A nanobody against a bleomycin resistance protein

The starting design is a nanobody modelled against a surface loop of the bleomycin resistance protein from the Terrabacteria group. All structures and binding effects here are computed, not measured, and may be mistaken.

Target sequence: MKFNALIPELSVKDIKKSKWFYIEIIGFQLEYERTDDKFAFLSLNGAQIMIEEVNGFWNTGVLEYPFGRGINFQILTNDIQPIVERLIQNEFLLFREPTVNEYKSKHNLIKELEFLVQDPDGYLLRFSQESSS

Starting nanobody: EVQLVESGGRLVRTGGSLRLSCAASGRTDGVNAVGWFRQAPGKEREVVAAINWSTGSAWHADFVKGRFTISRDNAKNTVYLQMNSLKPEDTAVYYCAAINGHYIKESLFDYWGQGTQVTVSS

In silico complex, binder last:
Amino acid sequence: MKFNALIPELSVKDIKKSKWFYIEIIGFQLEYERTDDKFAFLSLNGAQIMIEEVNGFWNTGVLEYPFGRGINFQILTNDIQPIVERLIQNEFLLFREPTVNEYKSKHNLIKELEFLVQDPDGYLLRFSQESSS
Amino acid sequence: EVQLVESGGRLVRTGGSLRLSCAASGRTDGVNAVGWFRQAPGKEREVVAAINWSTGSAWHADFVKGRFTISRDNAKNTVYLQMNSLKPEDTAVYYCAAINGHYIKESLFDYWGQGTQVTVSS
């Protein structure tokens, strides 16, 4: 397995709940885990994240819901719709419903269809696909 | 510390419409979402709809299939449930609740209103 140059590690309250959310609801693959450490390494479409149950080692301050304040994680995907459907079916409230956003880059106008959802601890995820029309 | 007060419940005929209101006051800074729940006699309480407090993003249960619409008026700190095409099966006490988190079934509900009775007659 090739590791990305940047791999976020998220402290979570309940590793079992977070694994369920990321694997079963969102669709991340479990690449490996260290069960005794309550740690999992997850991937989706080349994105990699680690989750680990809170143990104090990474606390830069008091952890209060929502975790990860001021950050969002953009995760590119080919199709957001199956993810949205699973979230709605499991009675998750989205942070922002699917919306087409336009961005000006150096040379192009970029259109992305995206939605936002918070994970069980409040970490903000932004799932984006290139709008095909 | 947040207080929720429901209003608008009454007797209506099958096919009728009704709008419930939930006025929020006090400390709302800890609220992630507001939801409408209902409980019919002898049944478990069930979630009807929920709305993200800050963004206005909404979720609706399948059994209300476009008949009910949750909304929020930011200026009034009030959440509404517009109920159309009412059926006798919608007869219940409707509760407004503040939801901590995003799992509407699994969230801890810190604050509840007193409930408002909706009765739908044949």

Residues are numbered sequentially along each chain, not by an antibody scheme. The binder's CDR2 lies along the target loop from Glu91 to Glu97 and reaches Ile88 in the adjoining helix. CDR3 pairs its backbone with target Glu91 and Leu93, and also meets Trp20, Tyr65, Phe92 and Gln118. CDR1 rests against target Tyr65. This design is the first incumbent, the best so far, from which each mutant is made and against which it is judged.

1. N52K replaces a CDR2 asparagine that rests against target Leu93. The swap is predicted to destabilize the complex greatly. The mutant has no reliable pose, possibly because a long, charged lysine fits poorly beside the leucine.

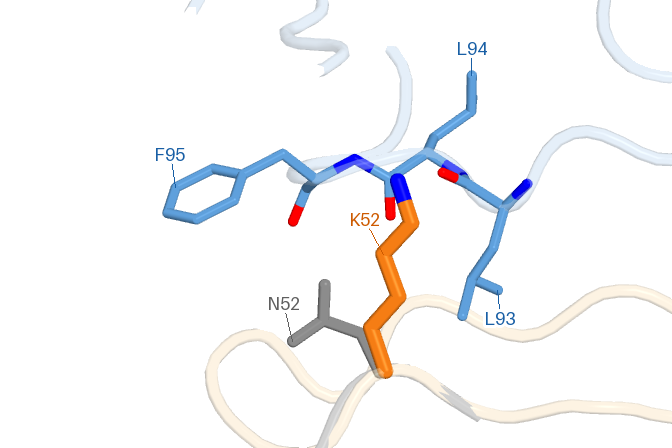
N52K overlaid on the incumbent's pose, with the old side chain gray, the new one orange, and target Leu93, Leu94 and Phe95 blue. Only one of the repeated predictions is pictured each time, with dashes for its possible hydrogen bonds; only those that persist from model to model count as bonds in the text.

2. N52D keeps the shape of the side chain beside target Leu93 but makes it acidic. The modelled interface deteriorates sharply, and its geometry becomes uncertain. Size cannot explain this, so the cost may lie in burying a charge or losing the amide's hydrogen-bond donor.

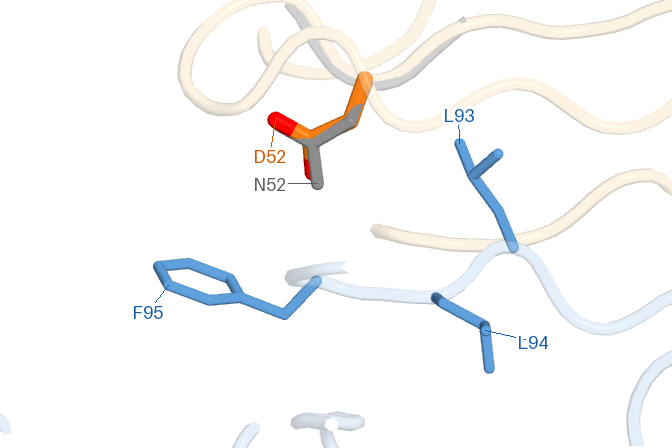
N52D overlaid on the incumbent's pose, near target Leu93, Leu94 and Phe95.

3. A58L enlarges a CDR2 alanine whose backbone hydrogen-bonds to target Glu97. This is predicted to be very harmful. The binder cannot be placed with confidence; leucine may crowd the backbone out of position.

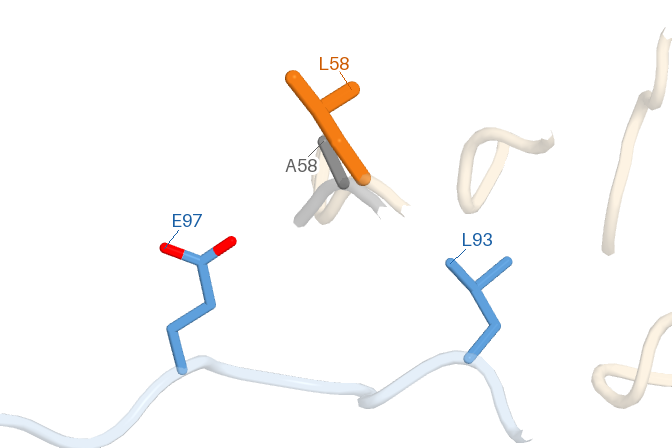
A58L with target Leu93 and Glu97.

4. I51V shortens a CDR2 isoleucine that only grazes target Leu93. Predicted stability is about the same. Valine grazes it too, while binder Ile104 gains contact with Leu93 and binder Lys105 loses its salt bridge to target Glu91. Position 51 seems peripheral, and the incumbent stays.

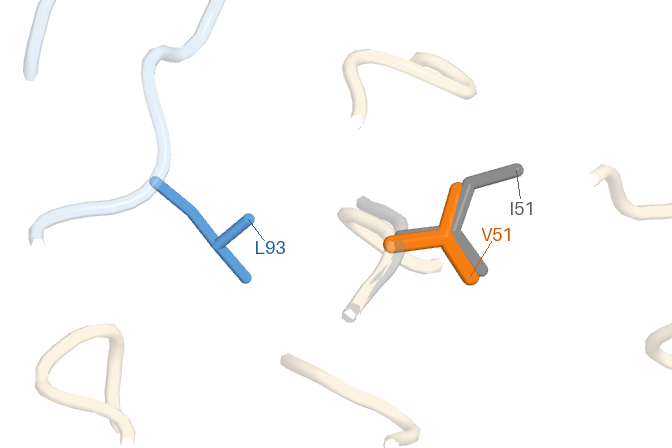
I51V beside target Leu93.

5. N52L puts a hydrophobic side chain where asparagine meets target Leu93. A large destabilization is predicted, with no trustworthy pose. Since lysine, aspartate and leucine all fare badly, the position probably needs a compact, neutral, polar group, perhaps to shape CDR2.

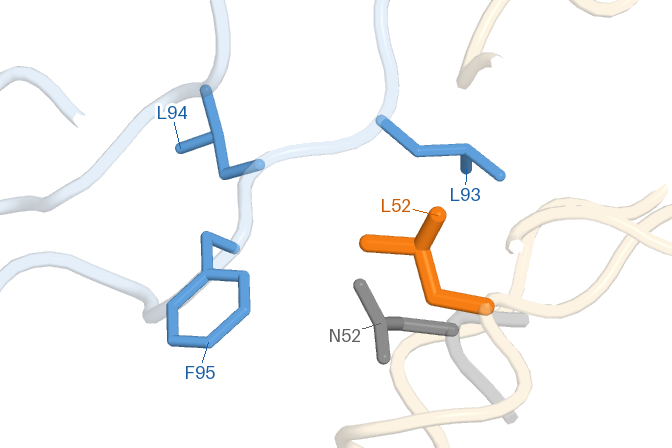
N52L with target Leu93, Leu94 and Phe95.

6. K105N removes a CDR3 lysine that lies against target Glu91 and forms a salt bridge with it. The modelled interface deteriorates severely. No dependable pose emerges, but asparagine presumably lacks the reach and charge that suit this glutamate.

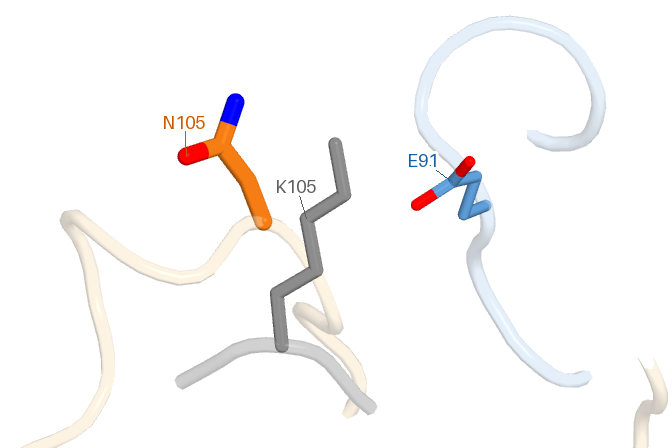
K105N beside target Glu91.

7. N32G strips away the CDR1 side chain that touches target Tyr65. The swap is predicted to be harmful. The binder's placement is unclear; glycine offers the ring little surface and may loosen CDR1.

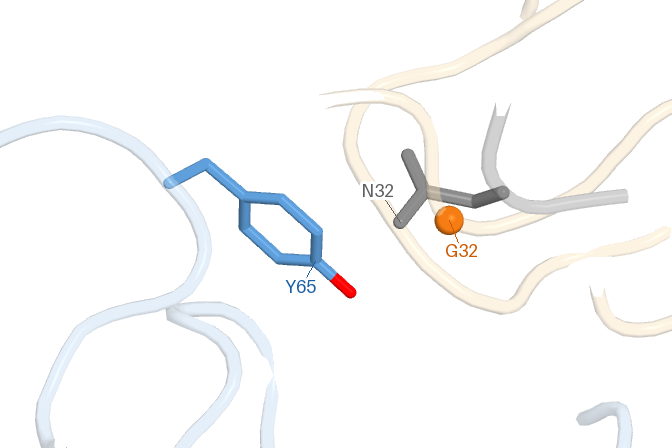
N32G beside target Tyr65.

8. T55N changes a CDR2 threonine that lies against target Phe95 and hydrogen-bonds to its backbone. It is predicted to destabilize the complex strongly, leaving the contacts unresolved. Threonine's hydroxyl and methyl may combine bonding and packing in a way asparagine cannot.

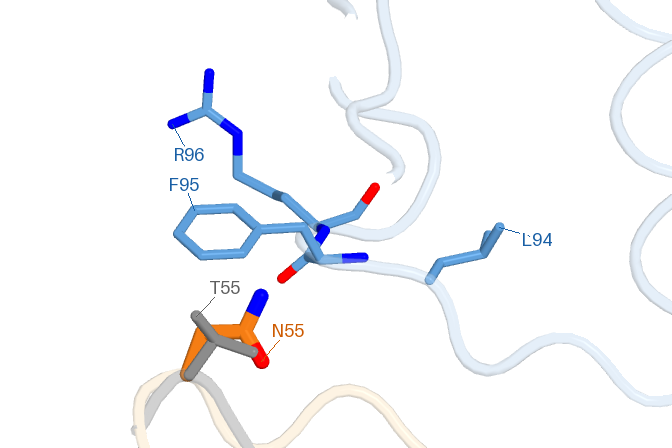
T55N overlaid on the incumbent's pose, near target Leu94, Phe95 and Arg96.

9. S57T adds a methyl to a CDR2 serine that hydrogen-bonds to the backbone of target Leu94. The swap is predicted to be harmless, but brings no clear gain and is not kept. Threonine touches Leu94 and bonds to the target's Phe95 backbone instead. Binder Ala58 loses its bond to target Glu97, and binder Trp59 lets go of target Ile88, so gains and losses may cancel.

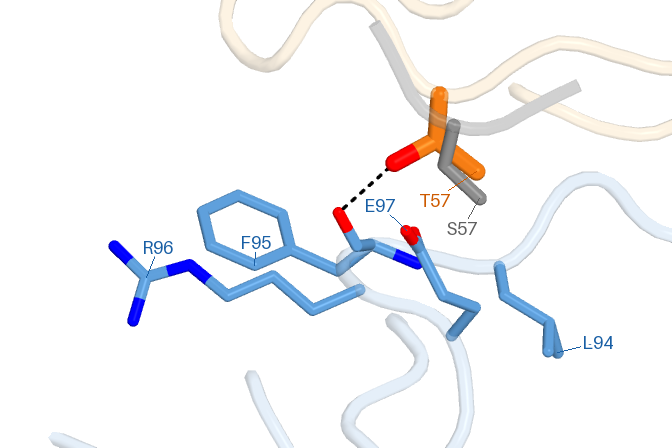
S57T with target Leu94, Phe95, Arg96 and Glu97.

10. H102N replaces a CDR3 histidine that touches and hydrogen-bonds to target Tyr65 and Gln118, while pairing backbones with Leu93. The modelled interface improves greatly, and this mutant becomes the incumbent. Asn102 keeps the pairing, rests on Gln118 and bonds to that strand residue's backbone. Binder Asn32 gains a hydrogen bond to Tyr65, although binder Lys105 loses its salt bridge. The smaller amide probably fits against the strand better than the ring does.

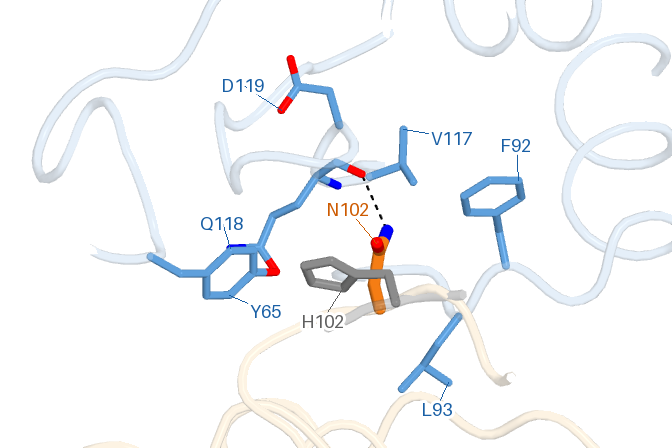
H102N among target Tyr65, Phe92, Leu93 and Gln118.

11. I104R puts arginine in place of a CDR3 isoleucine that leans on target Glu91 and pairs with its backbone. The swap is predicted to be very harmful. No convincing pose is found; despite the nearby acid, a long cation may disturb the backbone pairing.

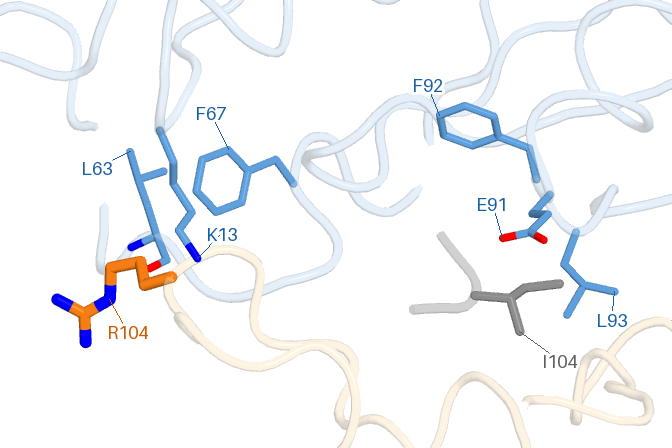
I104R overlaid on the incumbent's pose, near target Glu91, Phe92 and Leu93.

12. Y103P exchanges the CDR3 tyrosine lying against target Phe92 for proline. The modelled interface deteriorates badly, and the pose is in doubt. Proline removes an aromatic surface and probably distorts the stretch between two backbone-paired residues.

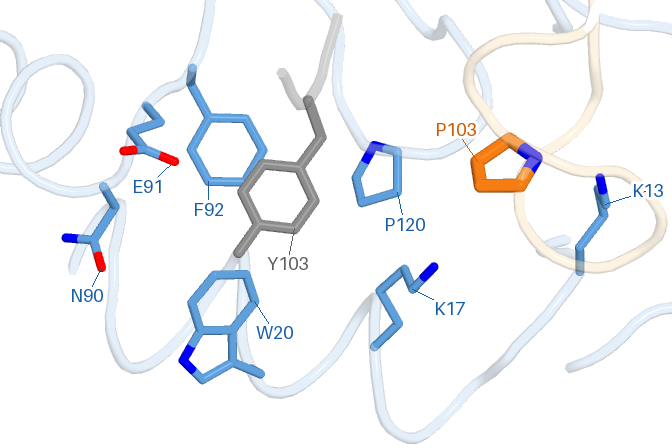
Y103P overlaid on the incumbent's pose, near target Trp20, Glu91 and Phe92.

13. L108E alters a CDR3 leucine that has no lasting contact with the target. It is predicted to stabilize the complex and joins H102N in the incumbent. Glu108 forms a salt bridge with Lys17 on a target helix. Binder Lys105 regains its contact and salt bridge with target Glu91, and binder Asn102 settles against target Leu93. The added charge pair plausibly steadies CDR3.

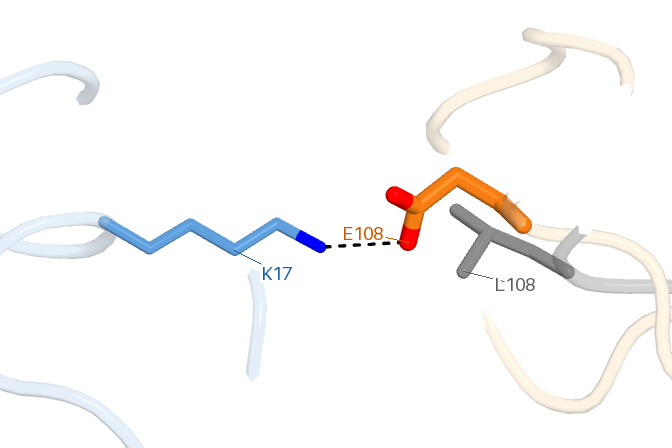
L108E beside target Lys17.

14. I104L moves the branch point of the binder side chain that leans on target Glu91. This is predicted to be helpful, and the swap is carried forward. Leucine keeps that contact and the backbone pairing, and also reaches target Leu93, which suggests a better hydrophobic fit. Elsewhere, the backbone of binder Ala58 gains a bond to target Glu97, while binder Lys105 loses its packing against Glu91 but keeps the salt bridge.

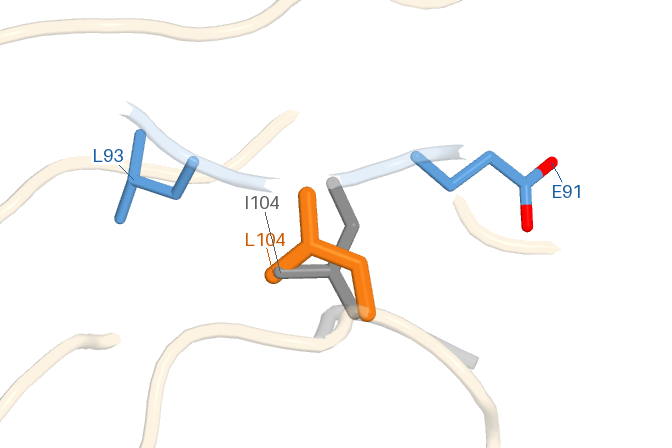
I104L with target Glu91 and Leu93.

15. S54W puts a large aromatic group where a CDR2 serine brushes target Phe95. The modelled interface holds about level, so the incumbent stays. Tryptophan makes no persistent target contact and may simply face solvent.

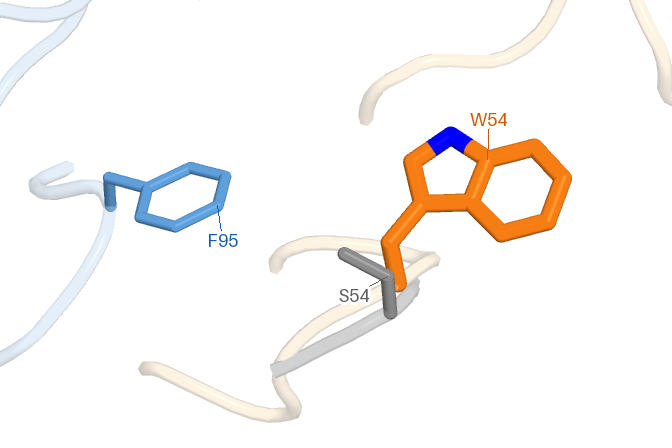
S54W with target Phe95.

16. G101F adds a ring to a CDR3 glycine that scarcely meets target Tyr65. The swap is predicted to destabilize the complex severely. Phenylalanine reaches target Lys17, Asp119 and Pro120, contacts that do not themselves explain the loss. CDR3 may need glycine's small size or backbone freedom.

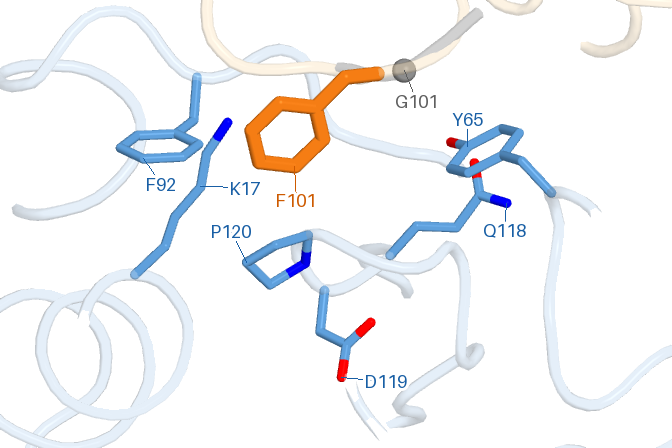
G101F among target Lys17, Tyr65, Asp119 and Pro120.

The best design is H102N/I104L/L108E, with a confidently modelled interface that is predicted to be far better than the starting one.

Final nanobody: EVQLVESGGRLVRTGGSLRLSCAASGRTDGVNAVGWFRQAPGKEREVVAAINWSTGSAWHADFVKGRFTISRDNAKNTVYLQMNSLKPEDTAVYYCAAINGNYLKESEFDYWGQGTQVTVSS

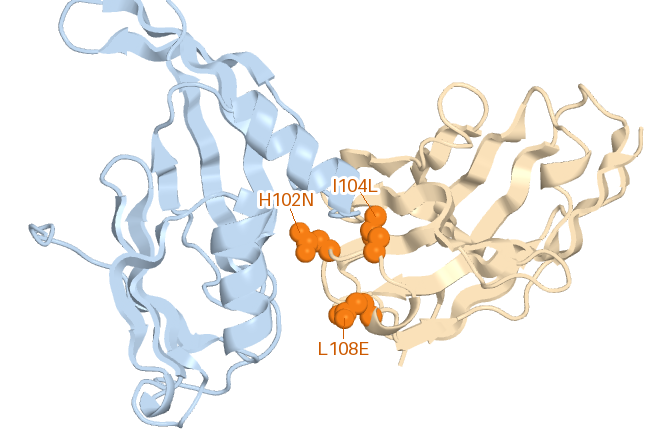
The whole final complex, with the target pale blue, the binder pale orange and the side chains of H102N/I104L/L108E as orange spheres.

The predictions favor a binder that hydrogen-bonds along the backbone of the target's Glu91 to Glu97 loop and covers its hydrophobic side chains. In CDR3, they favor a small amide at 102 for target Leu93 and Gln118, an aromatic ring at 103 for target Trp20 and Phe92, and leucine at 104 for target Glu91 and Leu93. Complementary charges complete the site, with binder Lys105 facing target Glu91 and binder Glu108 facing target Lys17.

In the other binder loops, they favor keeping Asn32 against target Tyr65, and compact Asn52, Thr55 and Ala58 along the target loop. Binder position 57 accepts serine or threonine, 51 and 54 tolerate the swaps tried, and Trp59 contacts the target but is untested. The changes predicted to be worth avoiding are bulk at 58 or 101, charge or leucine at 52, asparagine at 55 or 105, glycine at 32, proline at 103 and arginine at 104.